# Reshaping a minibinder against a PTS system protein

The starting design is a helical, 72-residue minibinder that lays its second helix and the preceding loop against a PTS system protein from Coprobacillus cateniformis.

Target sequence: MKFFNRKKENENNINIVSPIKGDVLPIEQTPDQLFAGKALGDGVVIKPKHGSLYSPCHGVVEVLFPTKHAIGIRLDNGASLFIHFGLETVRLNGQGFETFVKQGQRIKKGKLLLEVDLDYIRENAADDCVILAISELKDNFTINKNYGVHEVGDDIITIKGK

Starting binder: NLAEALERWRRAFGAYSREAAREARARYPVSEDSLDMLFQQVFARVARRYPELDLEAQQRVFAEISEELIRQ

Folding the sequences together gives this model.
């Protein structure tokens, strides 16, 4: 059943799933002007309900921040997907974050990436929002988004090329 | 590797980045996080597009691009 119903993906048709349980909102609602203004890429912001974060995509971990709050994934179409947990979380120096991947590792959709102590983040950071931002996307690709409350693994962004 | 390149970059451009971040945070609702990420993306762009420039010239291009993006 699952195999029969799988969506076909390739470098021209990529489905990004929700990495975390929560409410998926337009990235413009991020309380940070650079993220909200898409200076760091187009995407979504997620208000998380749980601290377990799974890979939203297939790709390669290109950047694993030493502070563990953010991960950059190189997508098969050449674009970059950044997952950024929280605001003012870089200065927590890894506190509240546990990682399960290495820089350079090939990962599949659904791989556990982070365990985050949401209570710690909510007490010690400015915001617990999770930002997904896509950059370096070639001009022949478009992005579509599915806002609302989602479970881990629900389709939330579709990237299509011509 | 990328982590080592970022550390060398932080040492070379750290004073500019701290001052630019302070100025931006005084004027705009931006986090240390988004500024750090912006600076890393701009550095990667400068290193990729202008590999022939020396460090001082790369720093000038980096500063110009970063300031433009912060202002939007």
């Amino acid at each position: 059943m699952k195999f029969f119903n799988r969506k076909k993906e390739n470098e021209n048709n990529i489905n990004i799933v929700s990495p975390i349980k929560g409410d998926v909102l337009p990235i413009e609602q991020t309380p940070d002007q650079l993220f909200a203004g898409k200076a760091l890429g187009d995407g979504v912001v997620i208000k998380p309900k749980h601290g377990s974060l799974y890979s939203p995509c297939h790709g390669v971990v290109e950047v694993l921040f030493p502070t563990k709050h953010a991960i950059g994934i190189r997508l098969d179409n050449g674009a970059s997907l950044f997952i950024h947990f929280g605001l003012e979380t870089v200065r927590l120096n890894g506190q509240g974050f546990e990682t399960f991947v290495k820089q350079g590792q090939r990962i599949k959709k659904g791989k556990l990436l982070l365990e985050v102590d949401l209570d710690y983040i909510r007490e010690n950071a400015a915001d617990d929002c999770v930002i997904l931002a896509i950059s370096e996307l070639k001009d022949n690709f478009t992005i579509n988004k599915n806002y609302g409350v989602h479970e881990v693994g629900d389709d939330i962004i579709t990237i299509k090329g011509k | 590797n990328l982590a080592e390149a970022l550390e060398r970059w932080r040492r070379a451009f750290g004073a500019y980045s701290r001052e630019a971040a302070r100025e931006a945070r005084a004027r705009y609702p931006v986090s240390e996080d988004s500024l750090d990420m912006l600076f890393q993306q701009v550095f990667a762009r400068v290193a990729r597009r202008y590999p022939e420039l020396d460090l001082e010239a790369q720093q000038r291009v980096f500063a110009e691009i970063s300031e433009e993006l912060i202002r939007q």

Binder S34, L35, M37 and L38 cover a hydrophobic patch formed by target L34, F35, L40 and F82. Nearby, binder D33 hydrogen-bonds to target H84 and T89, the binder's loop follows target D32 and Q33, and binder R25 forms a salt bridge with target E88.

All structures and binding changes here are computed predictions, not measurements. Each candidate alters the best binder so far, called the parent sequence, and its changes carry forward only if it improves on that parent.

## 1. L2R

Binder L2, in the first helix, has no steady contact with the target. With arginine there, the candidate is predicted to bind about as tightly as before, so leucine stays. R2 finds no partner either, although binder I70 gains a backbone hydrogen bond to target Q33.

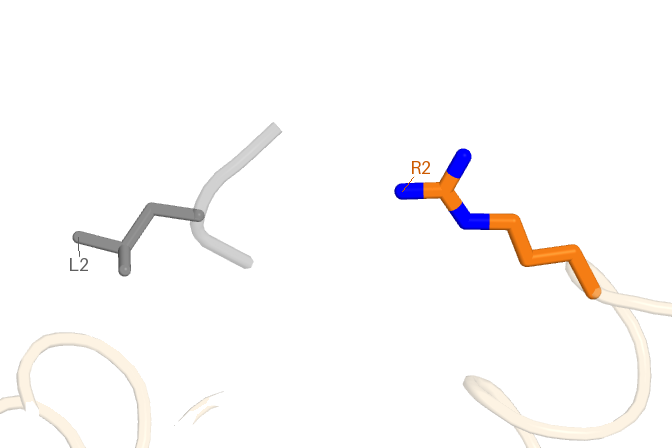
L2R, with the old side chain gray and the new one orange; target residues, blue in close-ups, are too distant to appear here. In every panel, a dashed line is a polar contact in that particular model; the text goes by what most predictions agree on, which may be fewer bonds.

## 2. P29R

In the binder's loop, P29 rests on target Q33, and their backbones share a hydrogen bond. This candidate is predicted to bind more tightly and becomes the parent sequence. R29 keeps those contacts, adds a backbone hydrogen bond to Q33 and reaches target P31. Removing proline's rigid ring may help the loop settle against the target.

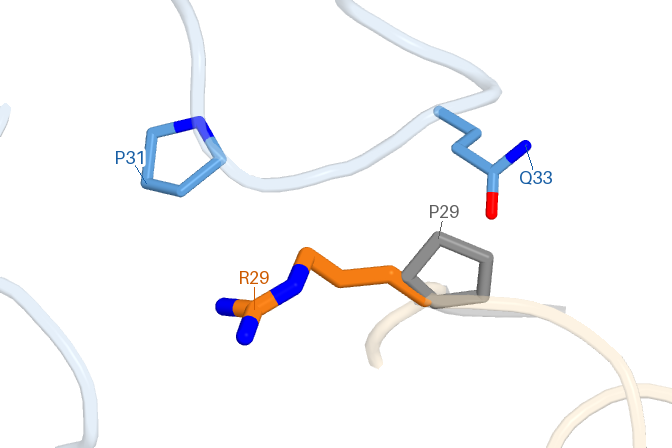
P29R beside target P31 and Q33.

## 3. Q59N

Binder Q59 sits in the third helix without a steady target partner. Shortening it to asparagine gives a candidate predicted to bind far more weakly. No reliable pose emerges, and the parent's contacts do not explain the loss.

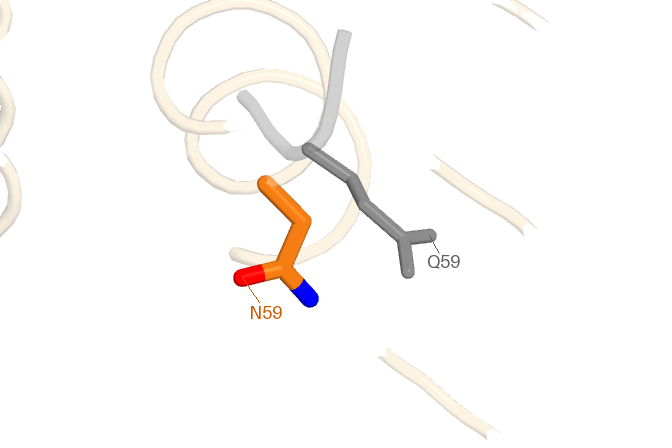
Q59N, with no target residue near enough to draw.

## 4. L2V and M37F

In the current parent, binder L2 touches target V63, while binder M37 lies against target F35, L40 and F82. Predicted binding is weaker with these changes. V2 loses its contact, whereas F37 keeps methionine's neighbors. The shorter valine or the stiffer ring could be responsible, and this pair cannot separate them.

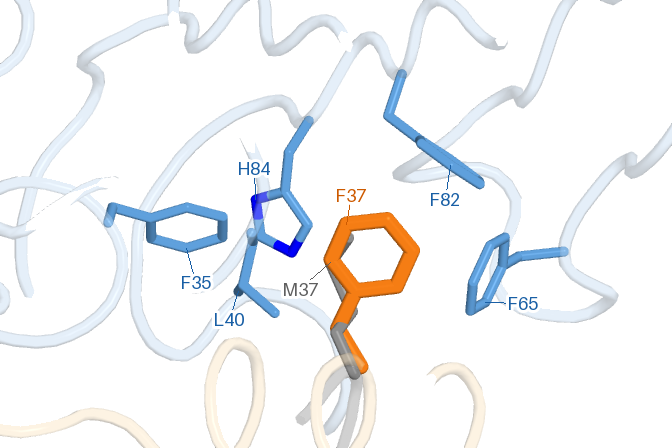
M37F among target F35, L40, F65, F82 and H84.

## 5. V42A

Binder V42 belongs to the second helix but makes no lasting target contact. The alanine candidate is predicted to bind more weakly. A42 is also off the interface, so contacts offer no explanation, though a smaller side chain might loosen the binder's own packing.

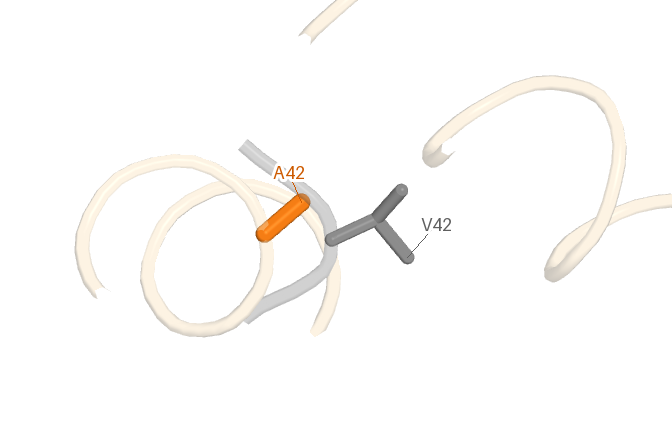
V42A, with no target residue close by.

## 6. L2Y and I70V

Binder L2 rests on target V63, and binder I70, in the third helix, grazes target L34. The candidate is predicted to bind much more weakly. Y2 lies against target E62 instead, and V70 has no steady contact. Losing hydrophobic contacts may matter, but neither change can be singled out.

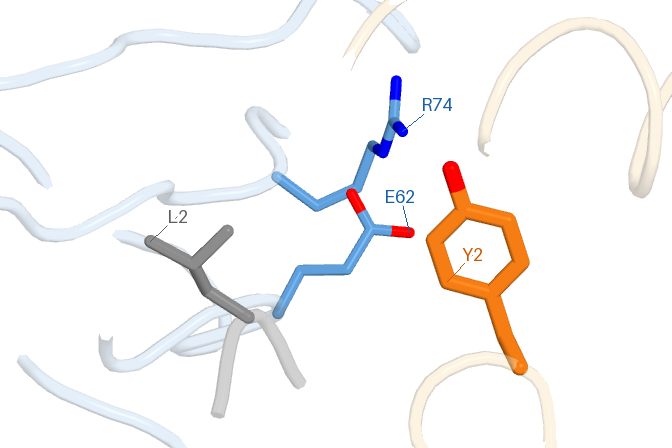
L2Y near target E62 and R74.

## 7. A3E and E23R

Neither A3 nor E23, both in the binder's first helix, steadily touches the target. Changed together, they yield tighter predicted binding, and both changes join P29R in the parent sequence. The new residues also stay off the interface, and binder L2 leaves target V63. Contacts do not explain the gain, which might reflect redistributed surface charge from either change or both.

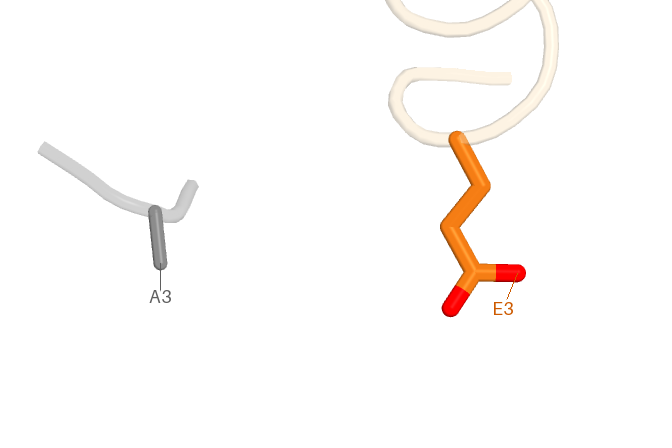
A3E, with no target residue within drawing range.

## 8. L69W

Binder L69, near the end of the third helix, only brushes target L34. With tryptophan, the binder is predicted to bind far more weakly. W69 makes the same marginal contact, leaving the drop unexplained, though its bulk may be awkward for the binder's fold.

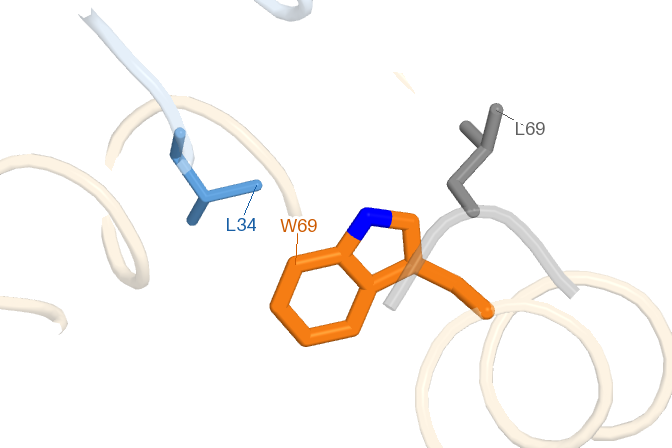
L69W beside target L34.

## 9. M37D

Binder M37 nestles against target F35, L40 and F82. Aspartate here makes predicted binding much weaker, and the candidate cannot be placed with confidence. A likely reason is the cost of stripping water from a charged group to set it against hydrophobic side chains.

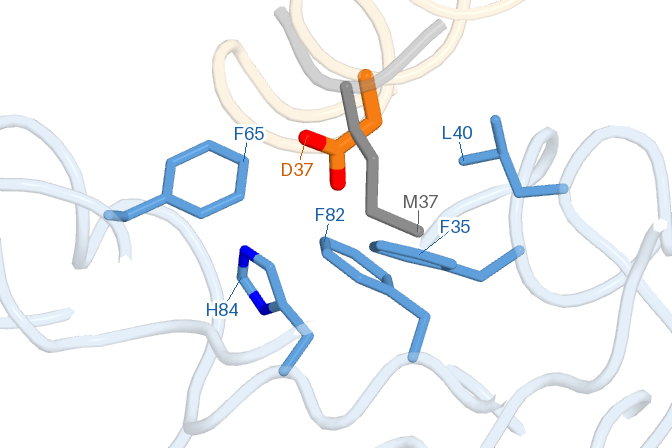
M37D with target F35, L40, F65, F82 and H84.

## 10. R29Y

Binder R29 lies against target Q33 and hydrogen-bonds to it through the backbone. The tyrosine candidate is predicted to bind far more weakly. Y29 retains these contacts, so they cannot account for the difference. Perhaps a flexible, positive side chain suits a loop near the acidic target D32 better than a ring does.

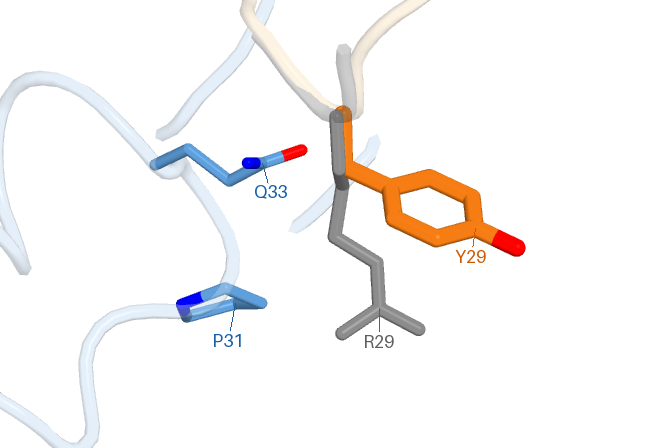
R29Y next to target P31 and Q33.

## 11. M37Q

Glutamine replaces binder M37, which contacts target F35, L40 and F82. The result is predicted to bind more weakly. Q37 still reaches L40 and F82 but loses F35. Glutamine roughly matches methionine in length and flexibility, which suggests that the patch also needs a nonpolar tip.

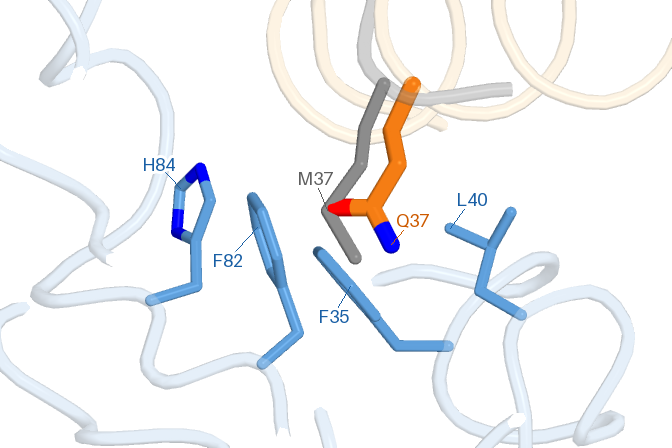
M37Q facing target F35, L40, F82 and H84.

## 12. V30I and L38F

Binder V30, in the loop, touches target L34, and binder L38, in the second helix, touches target L34 and L40. Enlarging both leads to far weaker predicted binding, with no dependable pose. Either or both may crowd the space around target L34, even though the chemistry stays hydrophobic.

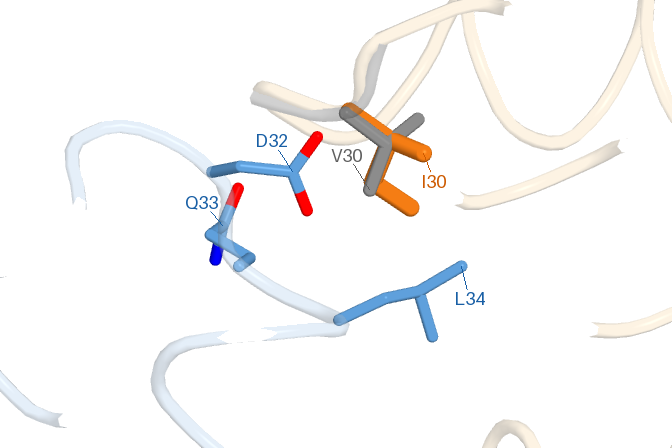
V30I alongside target D32, Q33 and L34.

## 13. R29S and S31E

Binder R29 hydrogen-bonds to target Q33, while binder S31 hydrogen-bonds to target D32 and touches target E88. This candidate is predicted to bind much more weakly. S29 keeps only part of the Q33 interaction, and E31 loses D32 while bringing a negative charge near E88.

The pose shifts: binder Y28 meets target L34 and A39, but binder R25 loses its salt bridge and binder D33 its bond to target H84. Charge repulsion is a plausible contributor, although the changes are not tested separately.

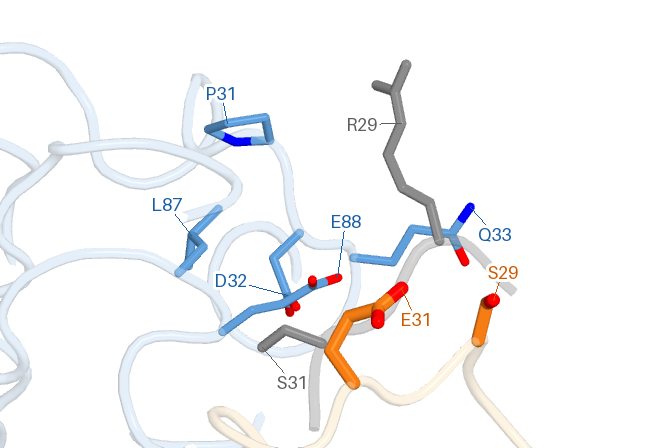
R29S and S31E with target P31, D32, Q33, L87 and E88.

## 14. M37F

Phenylalanine now replaces binder M37 as the only change, at the site bordered by target F35, L40 and F82. Binding is predicted to be weaker. F37 keeps L40 and F82 but misses F35, so a rigid ring probably follows this surface less well than methionine's flexible chain.

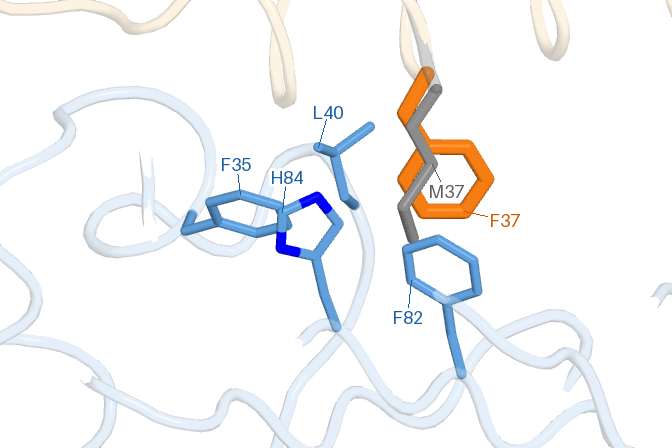
M37F against target F35, L40, F82 and H84.

## 15. Q59N

Binder Q59 still lacks a steady target contact, but the parent sequence has acquired A3E and E23R since candidate 3. This time the asparagine candidate is predicted to bind far more tightly, and it becomes the parent. N59 rests on target F65 and hydrogen-bonds to target Q103.

The binder also shifts, bringing its A24 onto target L34 and its Y28 onto target L34 and A39. It gives up the R25 salt bridge and some backbone hydrogen bonding at R29 and S31. The new contacts appear to outweigh those losses, and the contrast with candidate 3 suggests that the benefit depends on A3E, E23R or both.

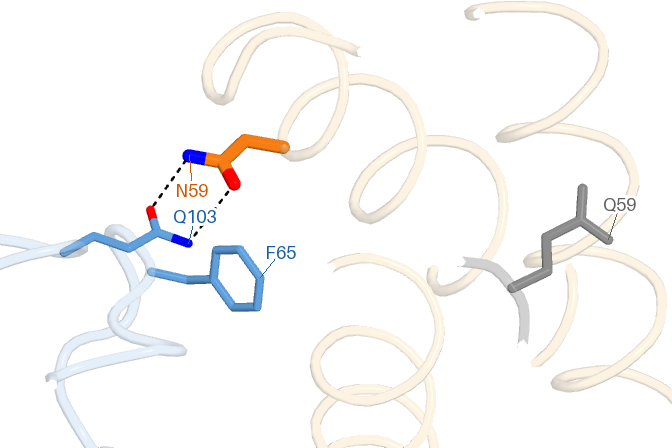
Q59N with target F65 and Q103.

## 16. M37Y

In the shifted pose, binder M37 contacts target F35, L40, F82 and H84. The tyrosine candidate is predicted to bind far more weakly and has no trustworthy pose. Tyrosine plausibly combines the drawbacks seen earlier at this position: a rigid ring and a polar tip.

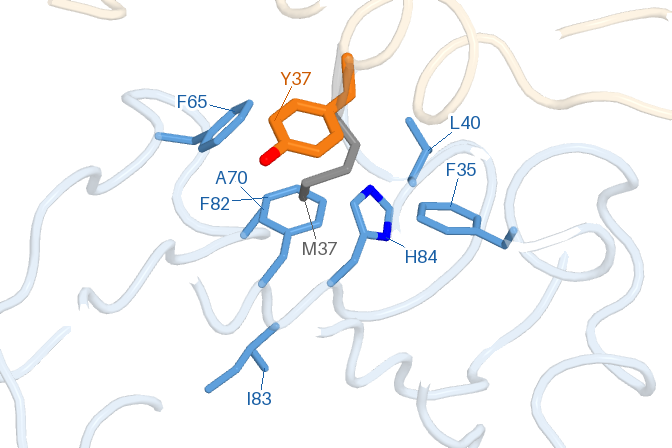
M37Y amid target residues including F35, L40, F82 and H84.

## 17. E32Q and R48E

In the second helix, binder E32 touches target V90. Binder R48 forms a salt bridge with target E62 and hydrogen-bonds to target S80 and the G78 backbone, despite lying close to the positive target R74. With both changes, predicted binding is much weaker.

Q32 keeps V90 and adds contacts with target E88 and R91, but E48 has no steady partner. The pose shifts, restoring the binder's R25 salt bridge and pulling its A24 and Y28 off target L34. Losing the R48 network could explain the drop, though E32Q may contribute.

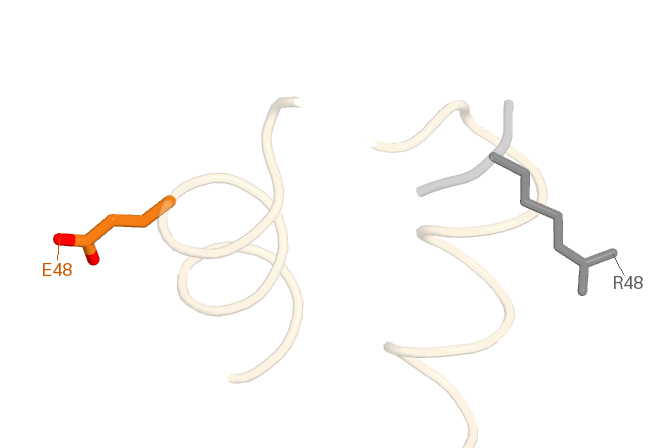
R48E, with no target residue close enough to show.

## What this target wants from a binder

The best design is candidate 15, which carries A3E, E23R, P29R and Q59N. It has a confidently modelled interface and is predicted to bind far more tightly than the starting design.

Final binder: NLEEALERWRRAFGAYSREAARRARARYRVSEDSLDMLFQQVFARVARRYPELDLEAQNRVFAEISEELIRQ

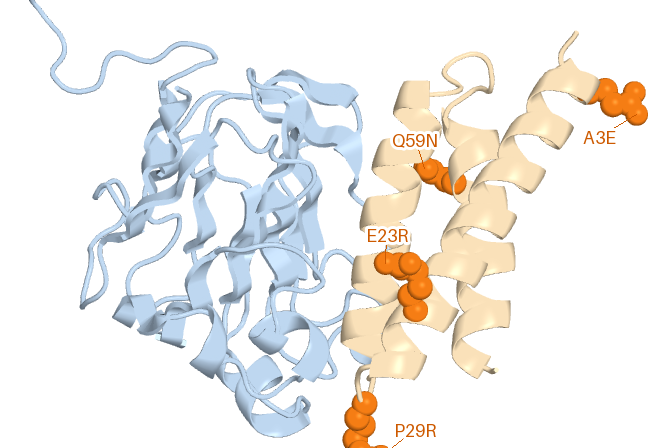
The final complex, with the target pale blue, the binder pale orange and side chains that differ from the start as orange spheres.

The predictions favor a flexible, nonpolar side chain at binder position 37, against target F35, L40 and F82. Methionine does better than every aromatic, polar or charged replacement tried. Around it, binder A24, Y28 and L38 cover target L34 and L40, while binder F43 and F62 meet target F65.

Polar contacts border this packing. Binder D33, never varied, hydrogen-bonds to target H84, T89 and the nearby backbone. The favored loop has arginine at 29 and a small hydrogen-bonding serine at 31, beside target Q33 and D32. Binder R45 and R48 pair with target E136 and E62, and binder N59 reaches target Q103, a benefit seen only with A3E and E23R present.

The predictions argue against tryptophan at binder position 69, tyrosine at 29 and alanine at 42, so even side chains with little target contact need care. Added bulk at 30 and 38 and negative charge at 31 or 48 also look unfavorable, though that evidence comes only from paired changes.